Mutating a nanobody against a DUF2249 protein

The target was a DUF2249 domain-containing protein from an unclassified Methanimicrococcus, possibly a single domain of it: MTEQKIFVELDQNGIKSNFEIDLSKLKTAGDILKELKINEETALLFFKEKPIPFDEKMEKIIEETGIENIHDGDFRILKVIFDE

The starting nanobody, numbered sequentially along the chain, was: QVKLQQSGGGLVQPGGSLRLSCAASESISGVLAMGWYRQAPGNQRELVATIQEYVGIKYADSVKGRFTISRDNAKNTVYLQMNNLEPGDTAVYYCNLVIQVGPRDYEQYWGQGTQVTVSS

Computed backbone of the complex, before any changes:
Amino acid sequence: MTEQKIFVELDQNGIKSNFEIDLSKLKTAGDILKELKINEETALLFFKEKPIPFDEKMEKIIEETGIENIHDGDFRILKVIFDE
Amino acid sequence: QVKLQQSGGGLVQPGGSLRLSCAASESISGVLAMGWYRQAPGNQRELVATIQEYVGIKYADSVKGRFTISRDNAKNTVYLQMNNLEPGDTAVYYCNLVIQVGPRDYEQYWGQGTQVTVSS
Repeated sequence: MTEQKIFVELDQNGIKSNFEIDLSKLKTAGDILKELKINEETALLFFKEKPIPFDEKMEKIIEETGIENIHDGDFRILKVIFDE
Repeated sequence: QVKLQQSGGGLVQPGGSLRLSCAASESISGVLAMGWYRQAPGNQRELVATIQEYVGIKYADSVKGRFTISRDNAKNTVYLQMNNLEPGDTAVYYCNLVIQVGPRDYEQYWGQGTQVTVSS
């Protein structure tokens, strides 16, 4: 069992933050939002500058891209509605 | 400078229909999403429907089967057809546009809002 992490960039009104998530906790891309407690109805999710659906399988993304080619900030979240 | 002009809305009885429109002031490159959100008094603004490039259409569960979002790319306009309206649909409806202005940079635009009131 290999512990691997991804780093996700959150863009909230132009303010960018970075979060670390254990890859083992993610089955779909939308699980990134669940781990960060972000409402998926108010956010967009990106991989390598392209929007991706929340039900996209993480295993597929990693298999097609290669884990060594996934860099910090390749996963990004854009908040459309900001929490107060 | 992009401006979003909304039209439609108004007062309707339960079971009725309305169609909302939201037109961008000019042709826009880099569109990532266009959609509709709504806000009732005392509540947070919530998703109604959105069209996302490369992803598709998403609806809030509360409106599935009753509302239809569509887009006319030639007119830079997004529509919301609302059928079988319920009192719980009463809210101010806002159009949203998300564009990519750089590899990791985005801008959002909001329409002015239009009131939808469903009352017997």

All structures and binding outcomes here were computed, and none was tested by experiment.

The Q108A mutant was predicted to bind far less avidly than the starting design, the initial reference. In the binder's CDR3, Q108 had hydrogen-bonded to the backbone of target K79 and rested against V80. Alanine has no amide and little reach, which may explain why the model could not place this mutant reliably.

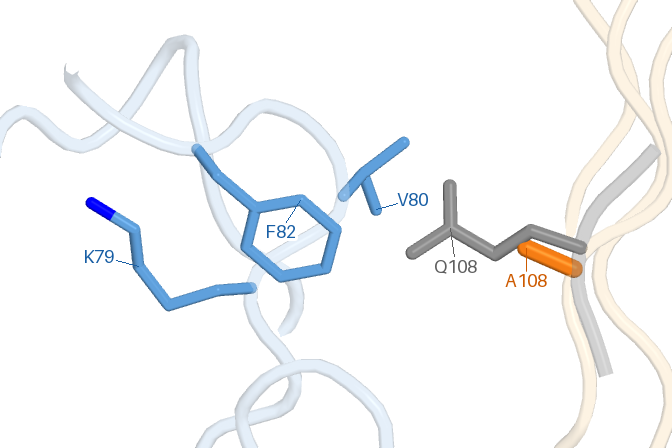
Q108A near target K79, V80 and F82, with the old side chain gray, the new one orange and target residues blue. Here and below, any dashes link polar atoms that lie close in one sampled model; a bond that most other predictions lack is treated as absent in the text.

Per the model, N96T+V98P+R104E+Y106S probably impaired recognition, and no dependable pose emerged. Within CDR3, N96 had only grazed target V80, but V98 had lain against L44, R104 had made a backbone hydrogen bond to K16, and Y106 had covered F46 and L78 while hydrogen-bonding to R76. A backbone restriction, a charge reversal and a lost ring came together, so the cause was unresolved.

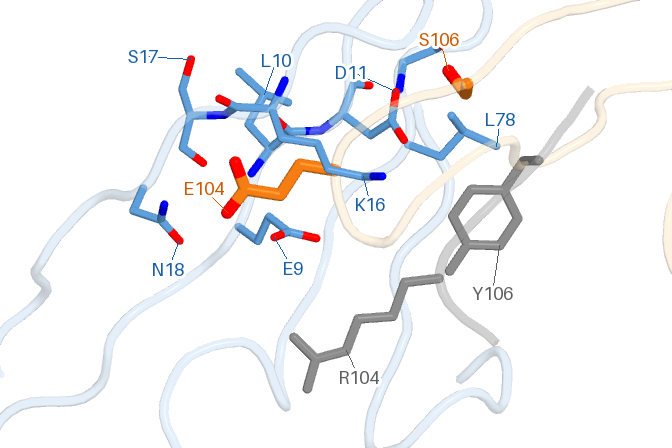
R104E and Y106S laid onto the reference pose, near target E9, D11, K16 and L78.

With Q52R+E53V+Q100R+P103L, predicted binding deteriorated, again without a trustworthy pose. Binder E53, Q100 and P103 had been marginal to the interface, whereas Q52 in CDR2 had sat against target L44. A long, charged arginine might have suited that leucine poorly, though it was not tested alone.

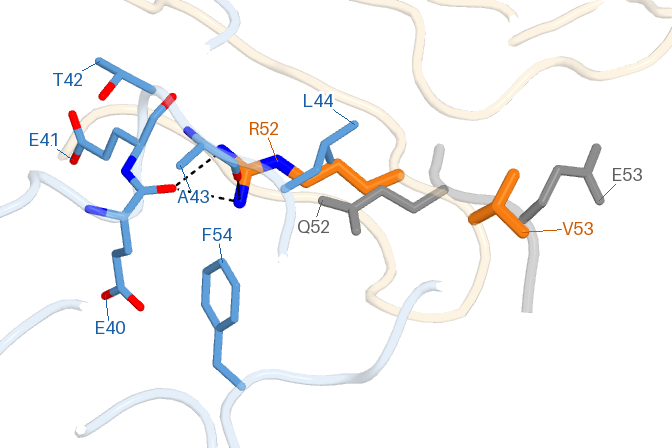
Q52R and E53V near target E40, E41, L44 and F54.

E53D appeared in the model to have no real effect on binding. This CDR2 residue kept its charge and skimmed target P51 at either length. Binder L32 lost its contact with P51 at no evident cost, and the reference was unchanged.

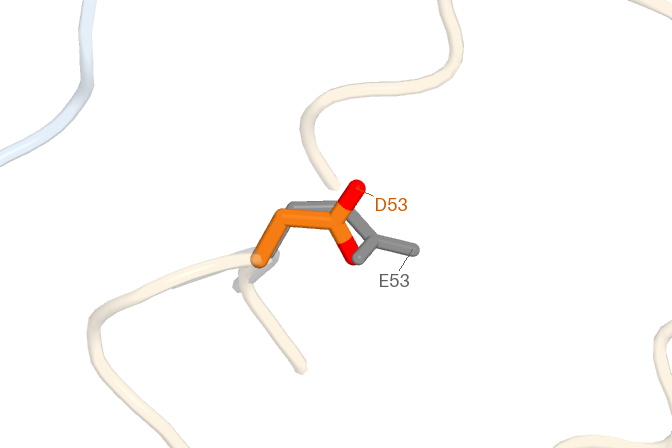
E53D, with no target residue close enough to be drawn.

As a result of A33L+K58Q, predicted affinity decreased. In CDR1, leucine pressed against target L44, which alanine had only brushed. In CDR2, K58 had lain loosely by target E40, E41 and F54, and glutamine stayed near only E41 and F54. Removing a positive charge beside glutamates could have outweighed the added packing.

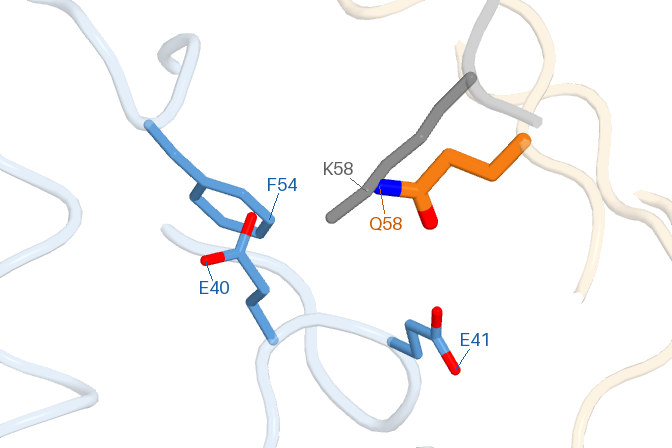
K58Q near target E40, E41 and F54.

For R104L+Q108R, the prediction was much weaker binding, with no reliable pose. These CDR3 mutations replaced the arginine lying against target R76 and the glutamine bonded to the K79 backbone. The result agreed with Q108A in suggesting a preference for glutamine, although R104L may have contributed.

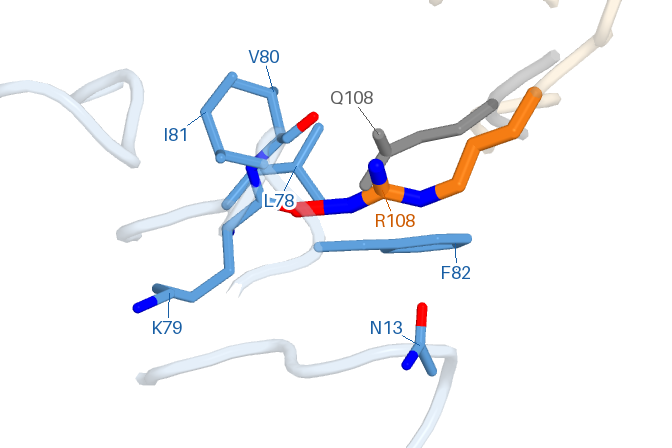
Q108R near target K79, V80, I81 and F82.

The V55P mutant was expected to bind less avidly than the reference, and its placement was uncertain. V55 in CDR2 had nestled against target P51, I52 and P53. Proline is also nonpolar, but its ring constrains the backbone and may have distorted this loop.

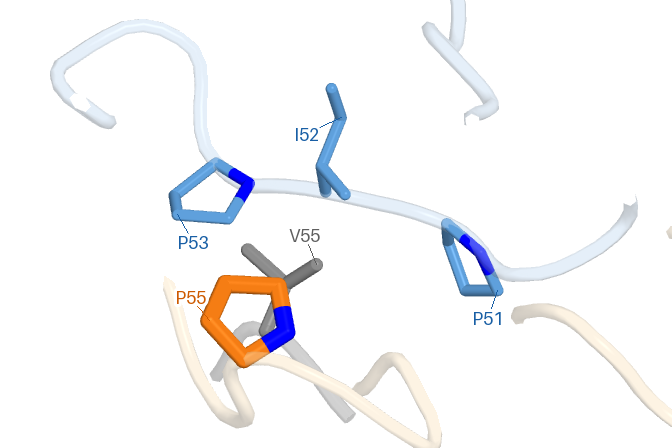
V55P beside target P51, I52 and P53.

Per the model, Y106E probably enhanced recognition, and it became the reference. Glutamate preserved the tyrosine's packing on target F46 and L78 while turning the hydrogen bond with R76 into a salt bridge. Binder R104 also ceased to sit close to the like charge of R76, and binder Y54 gained contact with target K50. These changes seemed to outweigh placing an acid near target D11 and losing the contacts of binder R45 and W110 with target I81.

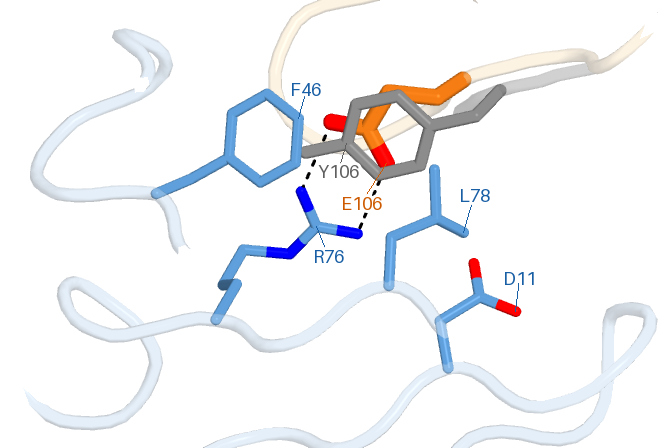
Y106E among target D11, F46, R76 and L78.

With L32V+V55P, computed binding deteriorated sharply and no firm pose was found. L32 in CDR1 had reached target F46 and P51, next to the stretch covered by binder V55. Proline had already fared poorly alone, and the shorter valine at 32 may have further loosened the hold on this nonpolar patch.

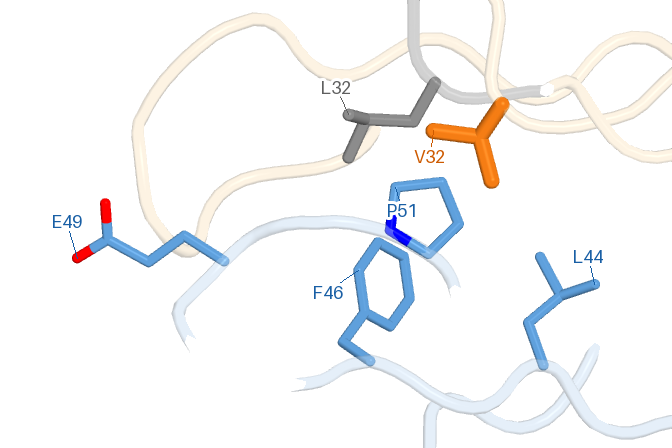
L32V near target L44, F46, E49 and P51.

K58R+P103L appeared to leave modelled binding about the same and was not kept. Binder R58 formed a salt bridge with target E40 and leaned on F54, where lysine had merely approached E40. In CDR3, L103 settled against target E49, and neighboring R104 gained a salt bridge to it. The contacts did not explain the absence of a gain.

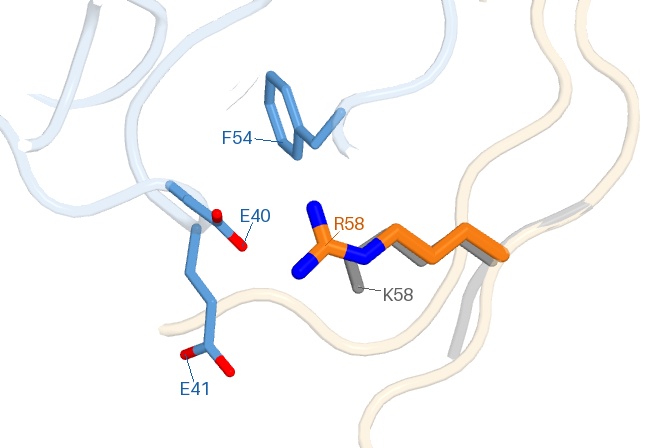
K58R near target E40, E41 and F54.

Following Q52M+E106W, predicted affinity decreased. The binder shifted, and M52 lay against target E41, V80 and I81 instead of L44. Tryptophan contacted target D11, R76 and L78 but could not form the salt bridge. Binder L32 left target P51 for L44, and binder L47 left target E41. The lost charge pair and the displacement were both plausible causes.

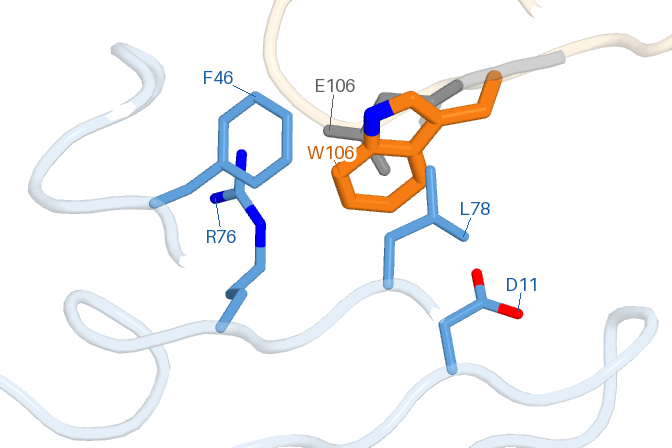
E106W among target D11, F46, R76 and L78.

P103L alone was predicted to do essentially nothing to binding and was set aside. Leucine again turned proline's faint contact with target E49 into packing, and binder R104 again paired with E49. Comparison with K58R+P103L suggested that K58R had also been roughly neutral in this background.

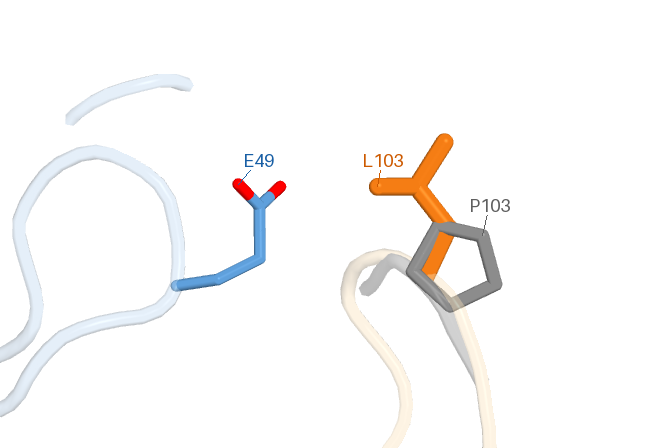
P103L beside target E49.

The L32A+Q52S+V55T+E106R mutant was expected to bind far less avidly than the reference, and the model settled on no pose. The binder side chains facing target F46, L44 and P51 became smaller or more polar, while arginine replaced the acid paired with target R76. Weaker packing and charge repulsion could both have contributed.

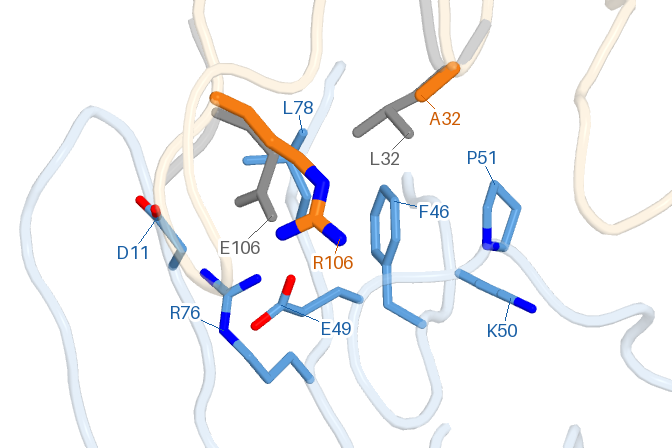
E106R and L32A laid onto the reference pose, near target D11, F46, P51 and R76.

Per the model, M34V+Q52D probably impaired recognition severely, leaving the pose undetermined. M34 in CDR1 had no consistent target contact, so any effect there was presumably on the nanobody's own structure. Aspartate at binder position 52 would have put a charge against target L44, a likely cost on a nonpolar surface.

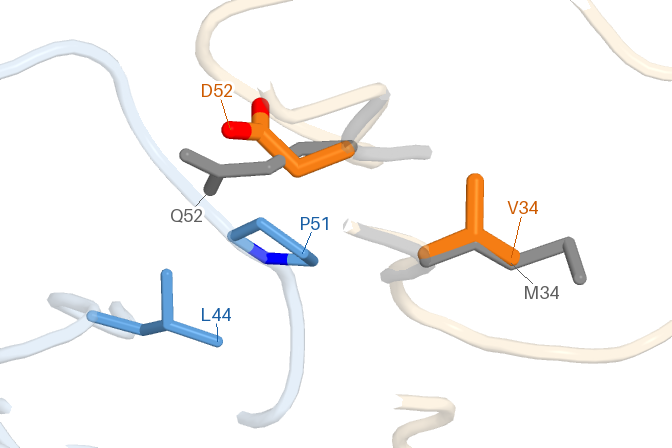
Q52D and M34V laid onto the reference pose, near target L44 and P51.

With V98W+P103H, predicted binding fell steeply. Tryptophan extended the valine's contact from target L44 to L78, and histidine lay against E49. Binder framework residues Y37 and R45 picked up target F82, but Y37 left I81, and binder R104 lost target G73 and a salt bridge to D74. The bulky ring may have pushed CDR3 out of place, though the contacts did not establish this.

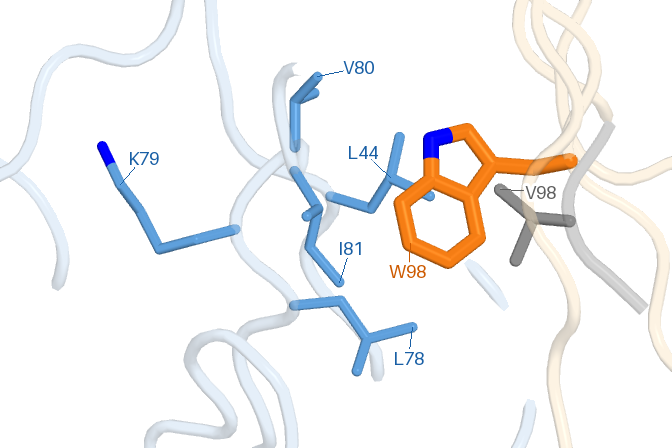
V98W near target L44, L78, V80 and I81.

Q52I+P103R appeared to improve modelled binding greatly and became the reference. Isoleucine kept the contact with target L44 and added P51, giving these nonpolar residues a nonpolar partner. Binder R103 packed against target E49 and formed a salt bridge with it, as did R104. Both changes made chemical sense, but neither was tested alone.

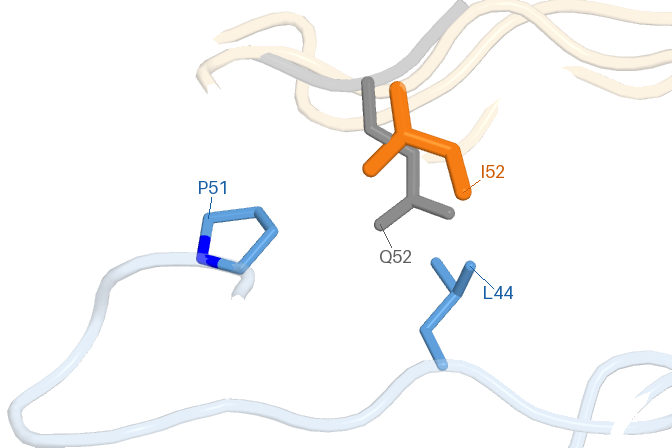
Q52I beside target L44 and P51.

As a result of I52Y+V55M+K58D+V98M, predicted affinity dropped substantially, and no credible pose remained. Larger side chains replaced the compact, branched ones on target L44 and P51 to P53. Binder K58, by now hydrogen-bonded to the backbone of target E40, became an acid beside an acid. Crowding, repulsion or both could have been responsible.

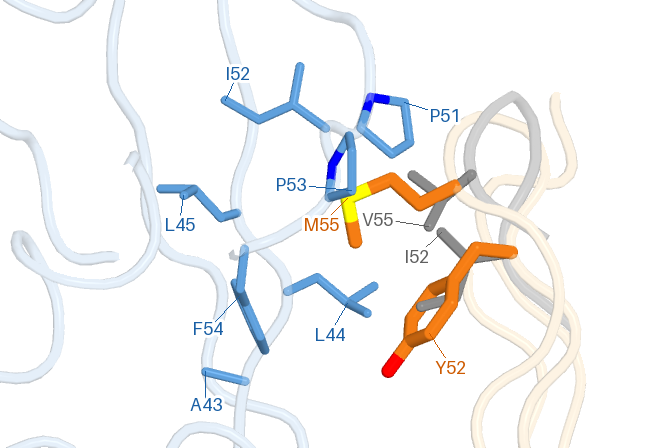
V55M and I52Y laid onto the reference pose, near target L44, P51, I52 and P53.

For K58H+R103L, the prediction was a large reduction in binding. Histidine lost the hydrogen bond to the target E40 backbone and found no stable contact. Leucine still touched target E49 but gave up the salt bridge. Binder R104 also lost a hydrogen bond to the target D72 backbone and came close to the like charge of R76. The mutations' separate shares were unknown.

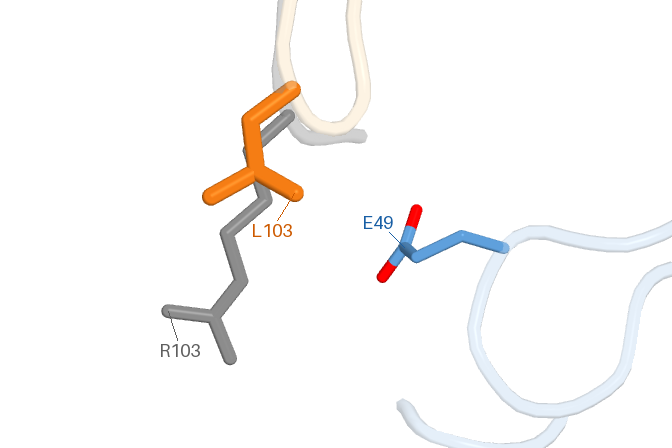
R103L beside target E49.

The A33M+K58R+V98I+R103L mutant was predicted to bind more avidly than the reference and replaced it. Binder R58 hydrogen-bonded to the backbone of target A43 as well as E40 and lay against F54. M33 and I98 only brushed the target around L44 and V80, with I98 packing less than valine had. Binder Y37 and R45 gained target F82, and Y37 bonded to the E41 backbone, while binder I52 lost target P51. L103 again lacked the E49 salt bridge, so that bridge was evidently dispensable here. This hinted that K58H had hurt the previous mutant, but no single mutation could be credited with the gain.

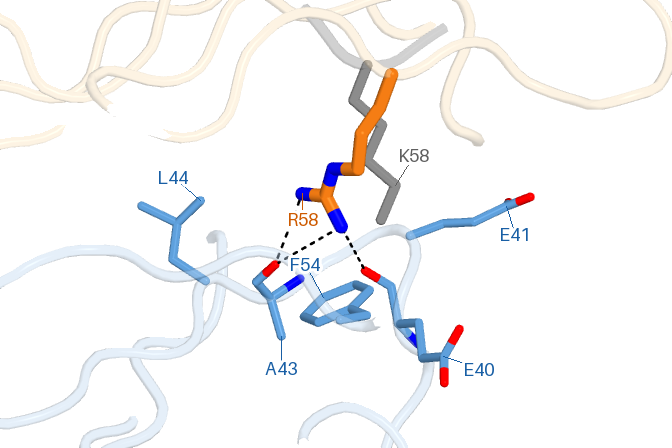
K58R near target E40, E41, A43, L44 and F54.

This design was the best overall, with a confidently modelled interface and far better predicted binding than the start. It carried A33M+Q52I+K58R+V98I+P103L+Y106E: QVKLQQSGGGLVQPGGSLRLSCAASESISGVLMMGWYRQAPGNQRELVATIIEYVGIRYADSVKGRFTISRDNAKNTVYLQMNNLEPGDTAVYYCNLIIQVGLRDEEQYWGQGTQVTVSS

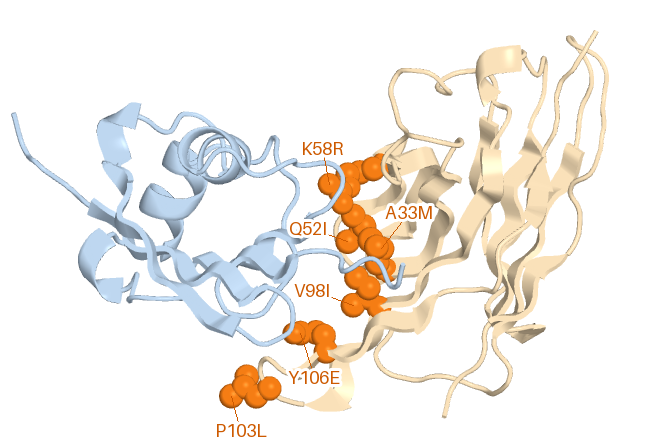
The final complex, with the target pale blue, the binder pale orange and side chains that differ from the start as orange spheres.

The predictions favored moderately sized nonpolar side chains, binder L32, I52 and V55, over target L44, F46 and P51 to P53. Around these they favored an acid at binder position 106 for target R76, lysine or arginine at 58 near target E40, and the original R104, which finally paired with target E9 and E49. Binder Q108 supplied hydrogen bonds to the target K79 and I81 backbone, while framework Y37, R45 and W110 covered target V80 to D83. Position 103 accepted leucine or arginine beside target E49.

The predictions most directly disfavored alanine at binder position 108 and proline at 55. Evidence from combined mutations also argued against a charged or aromatic residue at 52, a smaller one at 32, tryptophan at 98, and losing either the positive charge at 58 or the negative charge at 106.